# Tuning an antibody Fv against a DUF3168 domain-containing protein

The target, a DUF3168 domain-containing protein or one domain of it: MKYPDQEIHDEIYKIVSQLGYRVFTFLPKEGTKYPFIVIGDTHLLPTATKSFLIGEVALNIHVWSDMTSRKKVSDIIHSLLHSFSKIRRIDERQWSMKLGSDSQIIKDNSTDEQLYHGIISVNFKFIG

The starting antibody Fv: VH: QITLKESGPTLVKPTQTLTLTCTFSGFSLTEDGTVVSWIRQPPGKALEWLASINWVDFNDYNPSLKSRLTVTKDTSKNQVVLTMTNMDPVDTATYYCARSEYRQLDYWGQGTLVTVSS VL: DIQMTQSPSSLSTSVGDRVTITCRASQDIMSFLAWYQQKPGKAPKLLIYDADKLESGVASRFSGSGSGTDFTFTISSLQPEDVATYFCQQLYGPDKTFGQGTKLEIK

Predicted starting complex, target first:
């Protein structure tokens, strides 16, 4: 059985892939077609009980796009948040997305290429 | 009943462009989580994923073929169209369209054989 | 690119026998693997998703297991209608590659 941080990370990756999006766990090499999605690192905050583990996992999801369509980035973000909000159970563990998860779209000028950078900040509670 | 059917030419000459249409019923490509994909199978060989398009008009392509492929949709007609440029005899295959909804490809069309020869 | 290697390429066995088919991925694909059945002249049919989950309406004699790089598909007791070619597909990488297939026949 996976630890909670690995379990939710793998489930998020699977959901994004099943939605038909290009998804990576590391920033892909130059030349990768926009838009694409990168699953960020997880942060696990466990609380042990006598019988089972509970806690939270936080992570960021990154949507990278060129400047051709801010709307497409927004649509991807909305679809991801909608899908993540439906997560209730993975194997024997219960999950829910916390209220207060958020998103933003920023312009990234850190390279010669101007980009839209969507950032989704999500927290999940788990029991089990 | 979810069904998909591929239509288009069965014979194409080398260098020509192939256009295939997937017409489906029992679902709409406006429904959350829905993806339509194109897959081909050369005679006696492995299946090869070509392209997909989802309900928010995001499309994706097999990296080895992306310069030759275009996929579009017409949701009012329940159709997805694949265009593949610069056809070659090695592209002879049965071409399938298939659907997924938050899962792997669960409904497939019957396929159409496309032969590429002079 | 992620290569999927299926073994064996063909298999001939008797009704009632246990059948085992393997897929090996060239890199870790987590559990993002599906198994399909393709009967002669027909389109593939999804049997197993997420490596070990049985698709609705599929007979319980079919099962899958594994994660990472090594995956197994099993028919617990072969039936005559199970004569087909079986394929795995990885859904982790950008090319979504299929295994080359395993042709299953009855002796």
């Amino acid at each position: 059985m996976k630890y909670p941080d690995q379990e939710i990370h793998d489930e998020i990756y699977k959901i994004v892939s099943q939605l038909g999006y290009r998804v990576f766990t590391f920033l892909p090499k130059e030349g990768t077609k926009y838009p694409f999605i990168v699953i960020g690192d997880t942060h696990l905050l466990p609380t042990a009980t006598k019988s089972f583990l509970i806690g939270e996992v936080a992570l960021n999801i990154h949507v990278w796009s060129d400047m051709t369509s801010r709307k497409k980035v927004s649509d991807i973000i909305h679809s991801l948040l909608h899908s993540f909000s439906k997560i209730r159970r993975i194997d024997e563990r219960q999950w829910s997305m916390k209220l207060g998860s958020d998103s933003q779209i920023i312009k990234d000028n850190s390279t010669d290429e101007q980009l839209y950078h969507g950032i989704i900040s999500v927290n999940f509670k788990f029991i089990g | 009943q979810i069904t998909l059917k591929e239509s288009g030419p069965t014979l194409v000459k080398p260098t020509q462009t192939l256009t295939l249409t997937c017409t489906f019923s029992g679902f709409s490509l406006t429904e959350d989580g829905t993806v339509v994909s194109w897959i081909r199978q050369p005679p006696g060989k492995a299946l090869e994923w070509l392209a997909s398009i989802n309900w928010v008009d995001f499309n994706d392509y097999n990296p080895s073929l992306k310069s030759r492929l275009t996929v579009t949709k017409d949701t009012s007609k329940n159709q997805v169209v694949l265009t593949m440029t610069n056809m070659d005899p090695v592209d002879t295959a049965t071409y399938y369209c298939a659907r997924s909804e938050y899962r792997q490809l669960d409904y497939w069309g019957q396929g159409t054989l496309v032969t590429v020869s002079s | 690119d992620i290569q999927m290697t299926q073994s064996p390429s063909s298999l001939s066995t008797s009704v009632g026998d246990r059948v085992t088919i393997t897929c090996r991925a060239s890199q870790d694909i987590m559990s993002f693997l599906a198994w399909y059945q393709q009967k002669p002249g027909k389109a593939p049919k999804l049997l197993i998703y997420d490596a070990d989950k049985l698709e609705s309406g599929v007979a319980s004699r079919f099962s899958g297991s594994g994660s990472g790089t090594d995956f197994t598909f099993t028919i617990s007791s072969l039936q005559p209608e199970d004569v087909a070619t079986y394929f795995c597909q990885q859904l982790y990488g950008p090319d979504k590659t299929f295994g080359q297939g395993t042709k299953l026949e009855i002796k």

The site spans target helices and a loop. Heavy-chain V35, W55 and Y102 surround target L19, while heavy-chain F58 and D60 meet the loop around target R22. The light chain lies along target D10, Y13, K14 and S17.

Numbering is sequential along each chain, and each variant is made from the incumbent, the best design so far. All structures and outcomes come from comparing computed models, not from measurement.

1. Is the heavy-chain F58M/light-chain F32P variant predicted to lose affinity? Result: Yes, predicted affinity falls sharply. The heavy-chain ring rests against target G20, Y21, R22, P35 and I76, and the light-chain ring against target Y13 and K14. The variant cannot be placed reliably, but losing either aromatic surface could be costly.

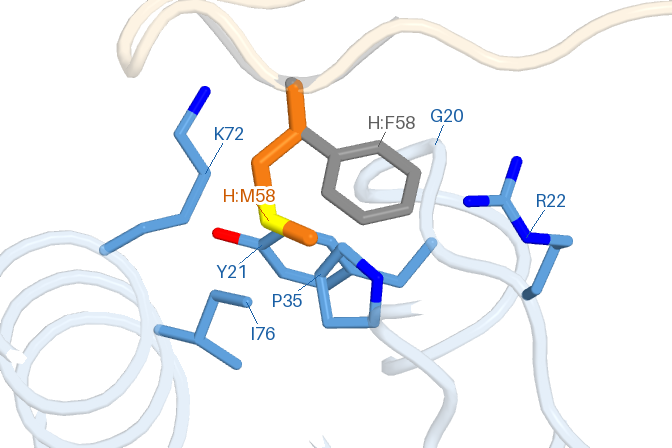
Heavy-chain F58M overlaid on the incumbent's pose near target Y21, R22, P35 and I76, with the old side chain gray, the new orange and target residues blue. The close-ups each come from a single predicted structure, whose polar contacts are dashed; only those that persist from model to model count as bonds in the text.

2. Is light-chain M30D/Y92I likely to make the binder stickier? Result: No, it is predicted to be far less sticky. Its pose is uncertain. Aspartate may be repelled by target D10, which methionine touches, and isoleucine may cover target Y13 less well than tyrosine.

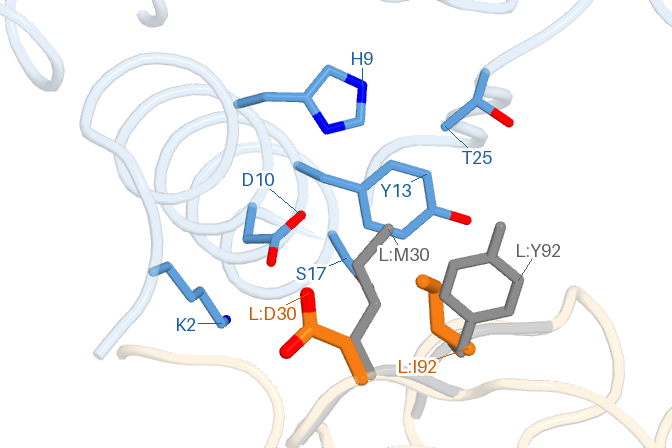
Light-chain M30D/Y92I overlaid on the incumbent's pose near target D10 and Y13.

3. True or false: with light-chain D50T/Y92R, predicted binding falls below the incumbent's. Result: True, it is modelled to bind far less well. No dependable pose emerges, but threonine cannot keep the salt bridge to target K14, and arginine replaces the ring against target Y13.

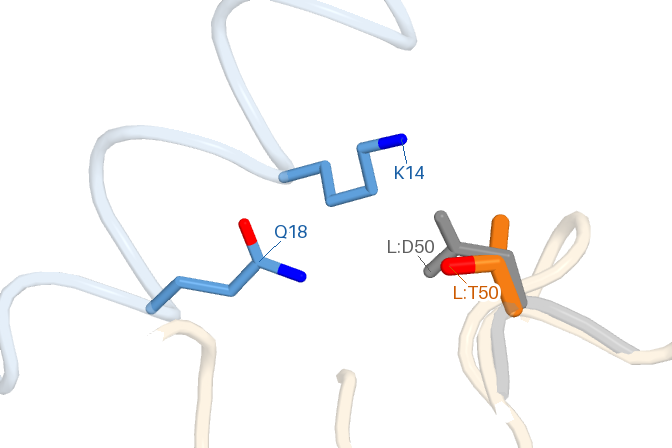
Light-chain D50T overlaid on the incumbent's pose near target K14 and Q18.

4. Is predicted binding better after heavy-chain F58M/Y102F, or not? Result: Not. It is computed to be much worse. Phenylalanine keeps a ring available for target L19, so suspicion falls on losing the broad packing of heavy-chain F58. With paired changes and an unreliable pose, that remains an inference.

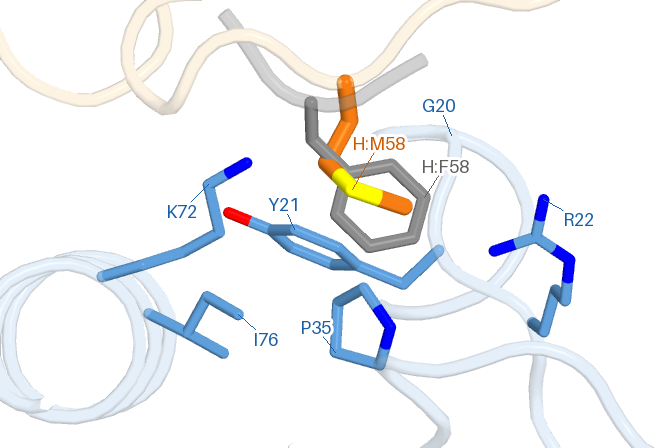
Heavy-chain F58M with target Y21, R22, P35 and I76.

5. Does the heavy-chain W55Y/F58D variant lose predicted affinity? Result: Yes, a large loss is expected. The model cannot settle its position. Tyrosine shrinks the ring facing target L19 and S79, while aspartate may sit poorly by nonpolar target P35 and I76.

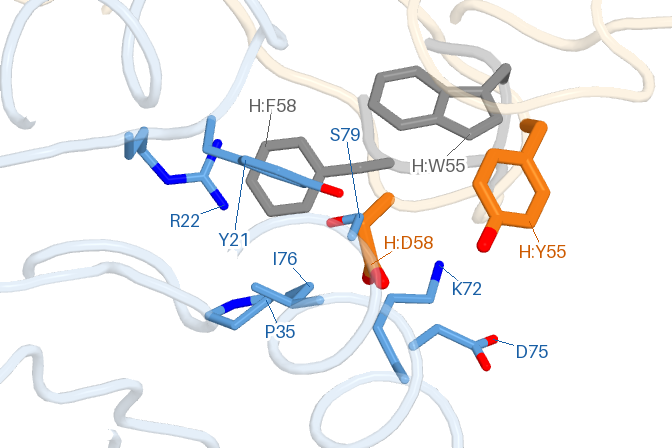
Heavy-chain W55Y/F58D overlaid on the incumbent's pose near target Y21, P35, I76 and S79.

6. Is heavy-chain Y102D/light-chain Y92R likely to make the binder stickier? Result: No, its predicted grip is far weaker. Charged groups replace the rings against target L19 and Y13, plausibly sacrificing nonpolar packing, though the new contacts cannot be read with confidence.

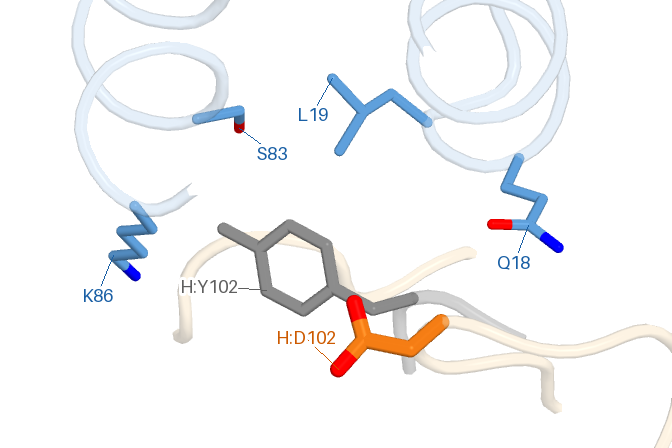
Heavy-chain Y102D with target Q18, L19, S83 and K86.

7. True or false: heavy-chain W55L/Q104S weakens predicted binding. Result: True, the computed loss is large. Heavy-chain Q104 only grazes target Q18, so removing the aromatic surface against target L19 and S79 seems the likelier cause. There is no trustworthy pose to confirm it.

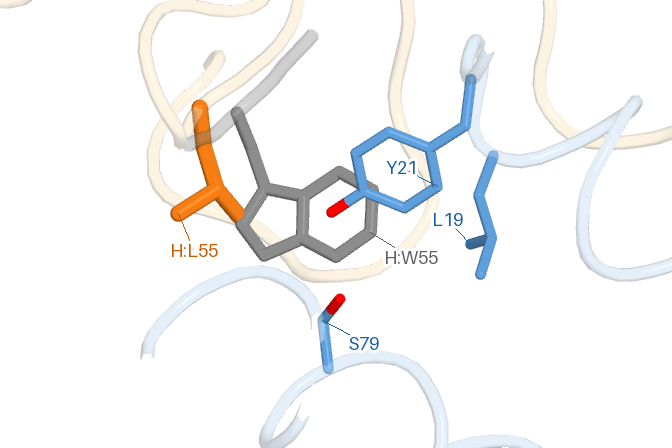
Heavy-chain W55L overlaid on the incumbent's pose near target L19, Y21 and S79.

8. Is predicted binding better after heavy-chain W55F/Y102R, or not? Result: Yes, it is modelled as far better, and this variant becomes the incumbent. Phenylalanine keeps the packing against target L19 and S79. Arginine still lies against target L19 and adds a hydrogen bond to target S83, despite the positive target K86 nearby. Its nonpolar stem and polar tip may suit this mixed surface, though neither change is tested alone. Elsewhere, heavy-chain D32 gains a salt bridge to target K86, and heavy-chain D57 loses its backbone hydrogen bond to target K72.

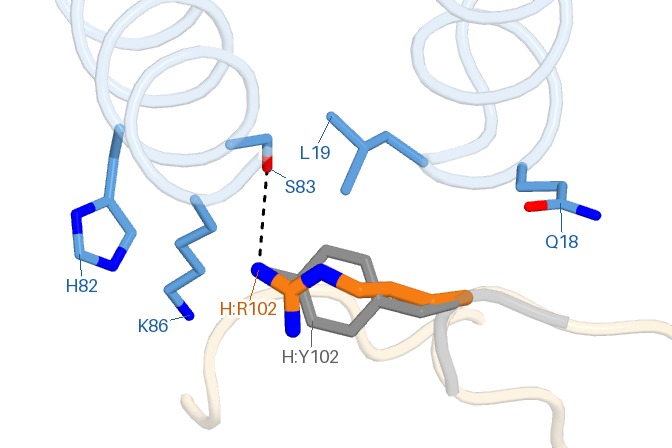
Heavy-chain Y102R with target L19, S83 and K86.

9. Does the heavy-chain D57K/R102L variant lose predicted affinity? Result: Yes, predicted affinity drops steeply. The pose is unresolved, but leucine's side chain cannot hydrogen-bond to target S83, and lysine may be repelled by target K72.

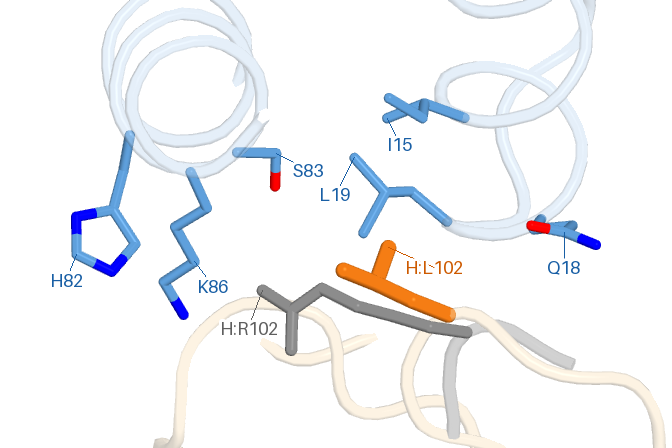
Heavy-chain R102L with target L19, S83 and K86.

10. Is heavy-chain D32Y/light-chain Y92A likely to make the binder stickier? Result: No, it is expected to be less sticky. The new tyrosine trades the salt bridge to target K86 for packing and hydrogen bonds around target L19, S79, H82 and S83. Alanine keeps the backbone hydrogen bond to target Y13 but loses the packing. Heavy-chain R102 also loses its bond to target S83, and heavy-chain D60 its packing against target R22. The losses apparently outweigh the gains.

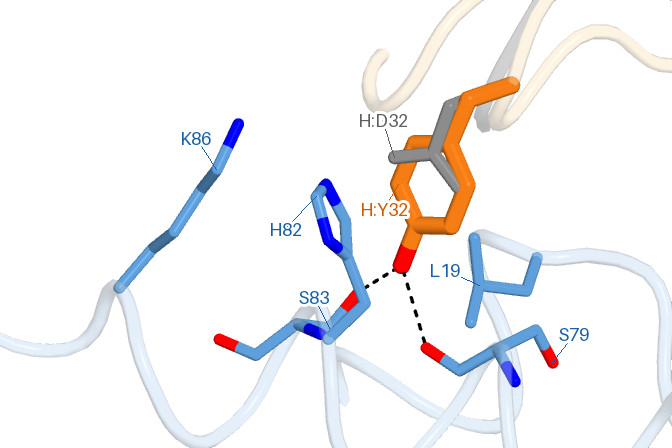
Heavy-chain D32Y with target L19, S79, H82, S83 and K86.

11. True or false: with heavy-chain D32Q/light-chain F32D, predicted binding no longer matches the incumbent's. Result: True, it is computed to be far weaker. Placement is doubtful, but glutamine lacks the charge that pairs with target K86, and aspartate lacks the ring that covers target Y13 and K14.

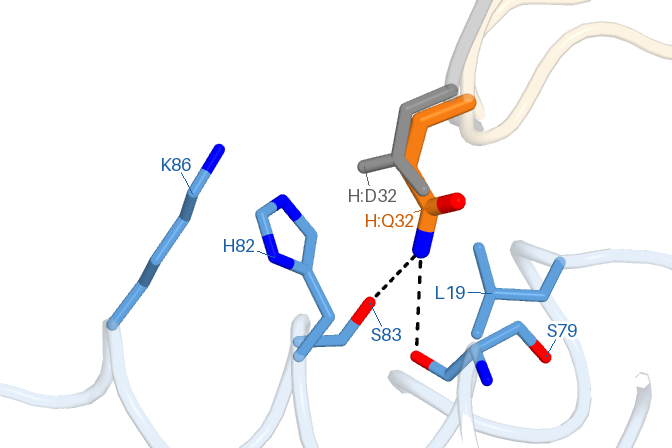
Heavy-chain D32Q with target H82, S83 and K86.

12. Is predicted binding better after heavy-chain D60Q/light-chain Y92W, or not? Result: Not. It is predicted to be worse. Tryptophan keeps the contacts with target Y13 and reaches target T25. Glutamine leaves target R22 for G20 and Y21, and heavy-chain F58 slips off target G20. The salt bridges to target R22 and K86 disappear, which may explain the decline.

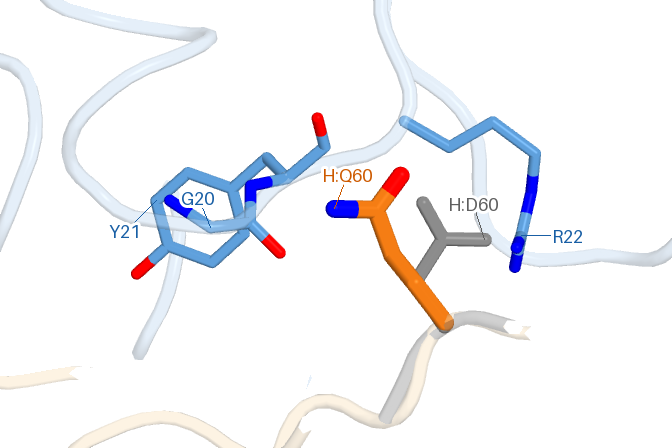
Heavy-chain D60Q with target G20, Y21 and R22.

13. Does the heavy-chain N59E/R103K variant lose predicted affinity? Result: No, it gains predicted affinity and becomes the incumbent. Before and after, heavy-chain position 59 only brushes target R22 and K33, and position 103 target Q18. Light-chain D50 gains a hydrogen bond to target Q18. Glutamate may complement the nearby positive charges, but the direct contacts do not explain the gain.

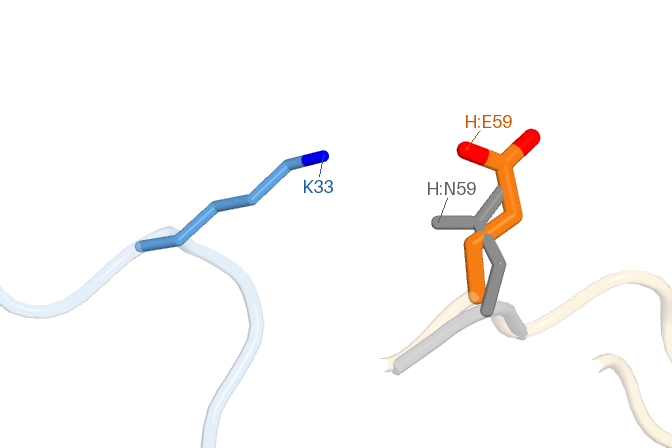
Heavy-chain N59E with target K33.

14. Is heavy-chain N54Y/E59W likely to make the binder stickier? Result: No, it is modelled as much less sticky, with no reliable pose. Bulky tyrosine may disrupt asparagine's hydrogen bond to the target L19 backbone, while tryptophan removes the negative charge near target R22 and K33.

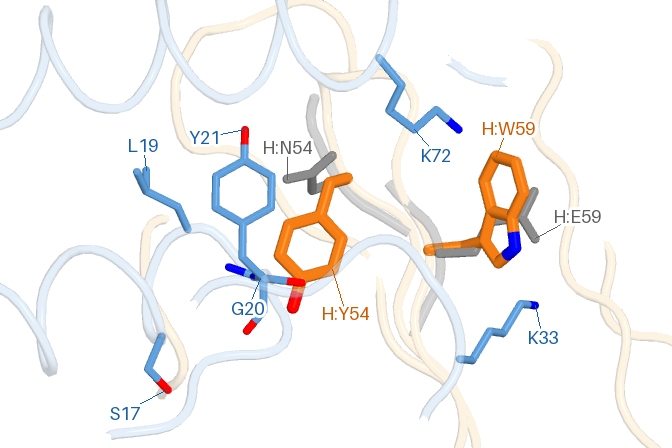
Heavy-chain N54Y/E59W overlaid on the incumbent's pose near target L19, G20 and K33.

15. True or false: heavy-chain R102N/light-chain D50Y weakens predicted binding. Result: True, it is expected to bind far less well. Asparagine gains a backbone hydrogen bond to target Q18 but gives up target L19 and S83. Tyrosine contacts target K14 and Q18 without the salt bridge, and light-chain M30 shifts from target D10 to Y13. The replacement contacts seem poor compensation.

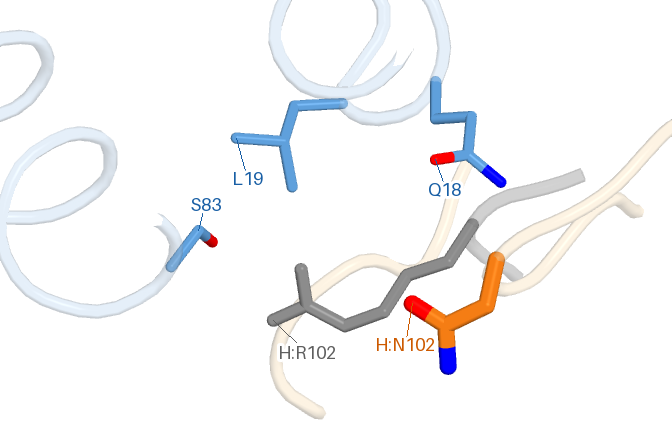
Heavy-chain R102N with target Q18, L19 and S83.

16. Is predicted binding better after heavy-chain R102S/light-chain Y92G, or not? Result: Not. Computed binding is worse. Serine loses target L19 and S83 and merely skims Q18, while glycine keeps only the backbone hydrogen bond to target Y13. Light-chain M30 now leans on target Y13, perhaps cushioning the loss.

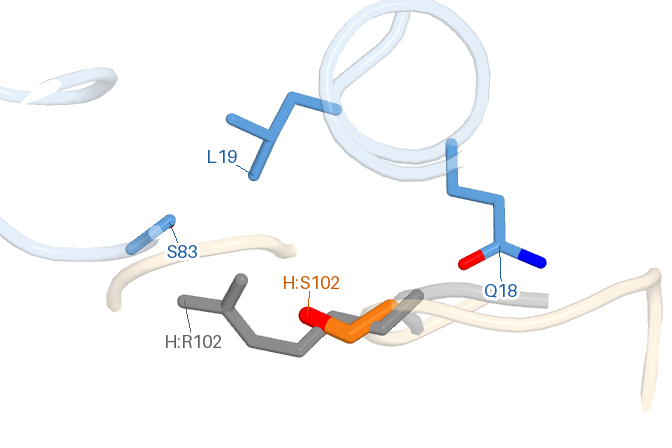
Heavy-chain R102S with target Q18, L19 and S83.

17. Does the heavy-chain G33L/D60F variant lose predicted affinity? Result: Yes, the predicted loss is large. Leucine adds packing against target L19, and heavy-chain R102 gains a backbone hydrogen bond to target Q18. Phenylalanine still touches target R22 but cannot form the salt bridge. That loss, or strain from replacing glycine, may be responsible.

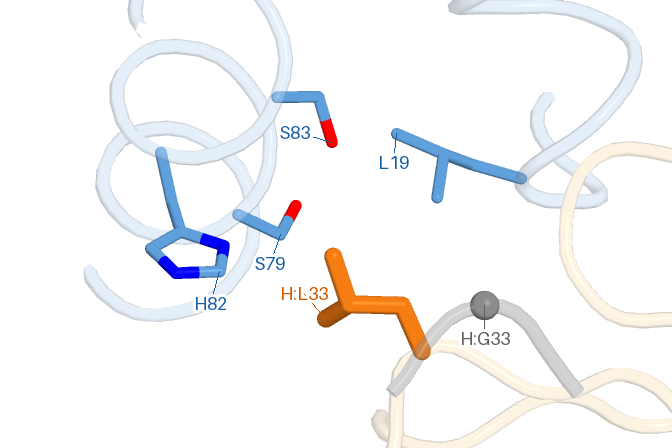
Heavy-chain G33L with target L19, S79, H82 and S83.

The best design is variant 13, carrying heavy-chain W55F/N59E/Y102R/R103K. It has a confidently modelled interface and is predicted to bind far better than the start.

Its sequence: VH: QITLKESGPTLVKPTQTLTLTCTFSGFSLTEDGTVVSWIRQPPGKALEWLASINFVDFEDYNPSLKSRLTVTKDTSKNQVVLTMTNMDPVDTATYYCARSERKQLDYWGQGTLVTVSS VL: DIQMTQSPSSLSTSVGDRVTITCRASQDIMSFLAWYQQKPGKAPKLLIYDADKLESGVASRFSGSGSGTDFTFTISSLQPEDVATYFCQQLYGPDKTFGQGTKLEIK

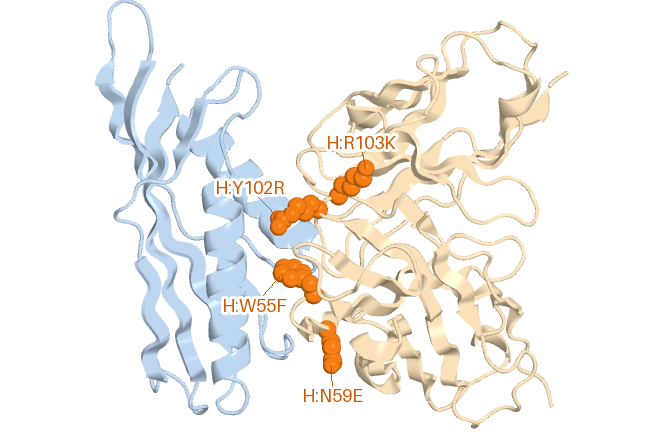
The final complex, with the target pale blue, the binder pale orange and side chains that differ from the start as orange spheres.

What does this target want? Every variant pairs changes, so single-position preferences are inferences. Around target L19, the predictions favor nonpolar packing from heavy-chain V35 and F55, a compact hydrogen-bonding residue at heavy-chain 54, and an arginine at heavy-chain 102 that also reaches target S83. They favor aromatic rings at heavy-chain 58, against target Y21, R22, P35 and I76, and at light-chain 32 and 92, against target Y13. They also favor acidic partners for positive residues: heavy-chain D60 for target R22, light-chain D50 for target K14, and possibly heavy-chain E59 near target K33.

The predictions disfavor removing those rings, shortening heavy-chain R102, or trading salt bridges for extra packing, even when the new side chain touches more of the target.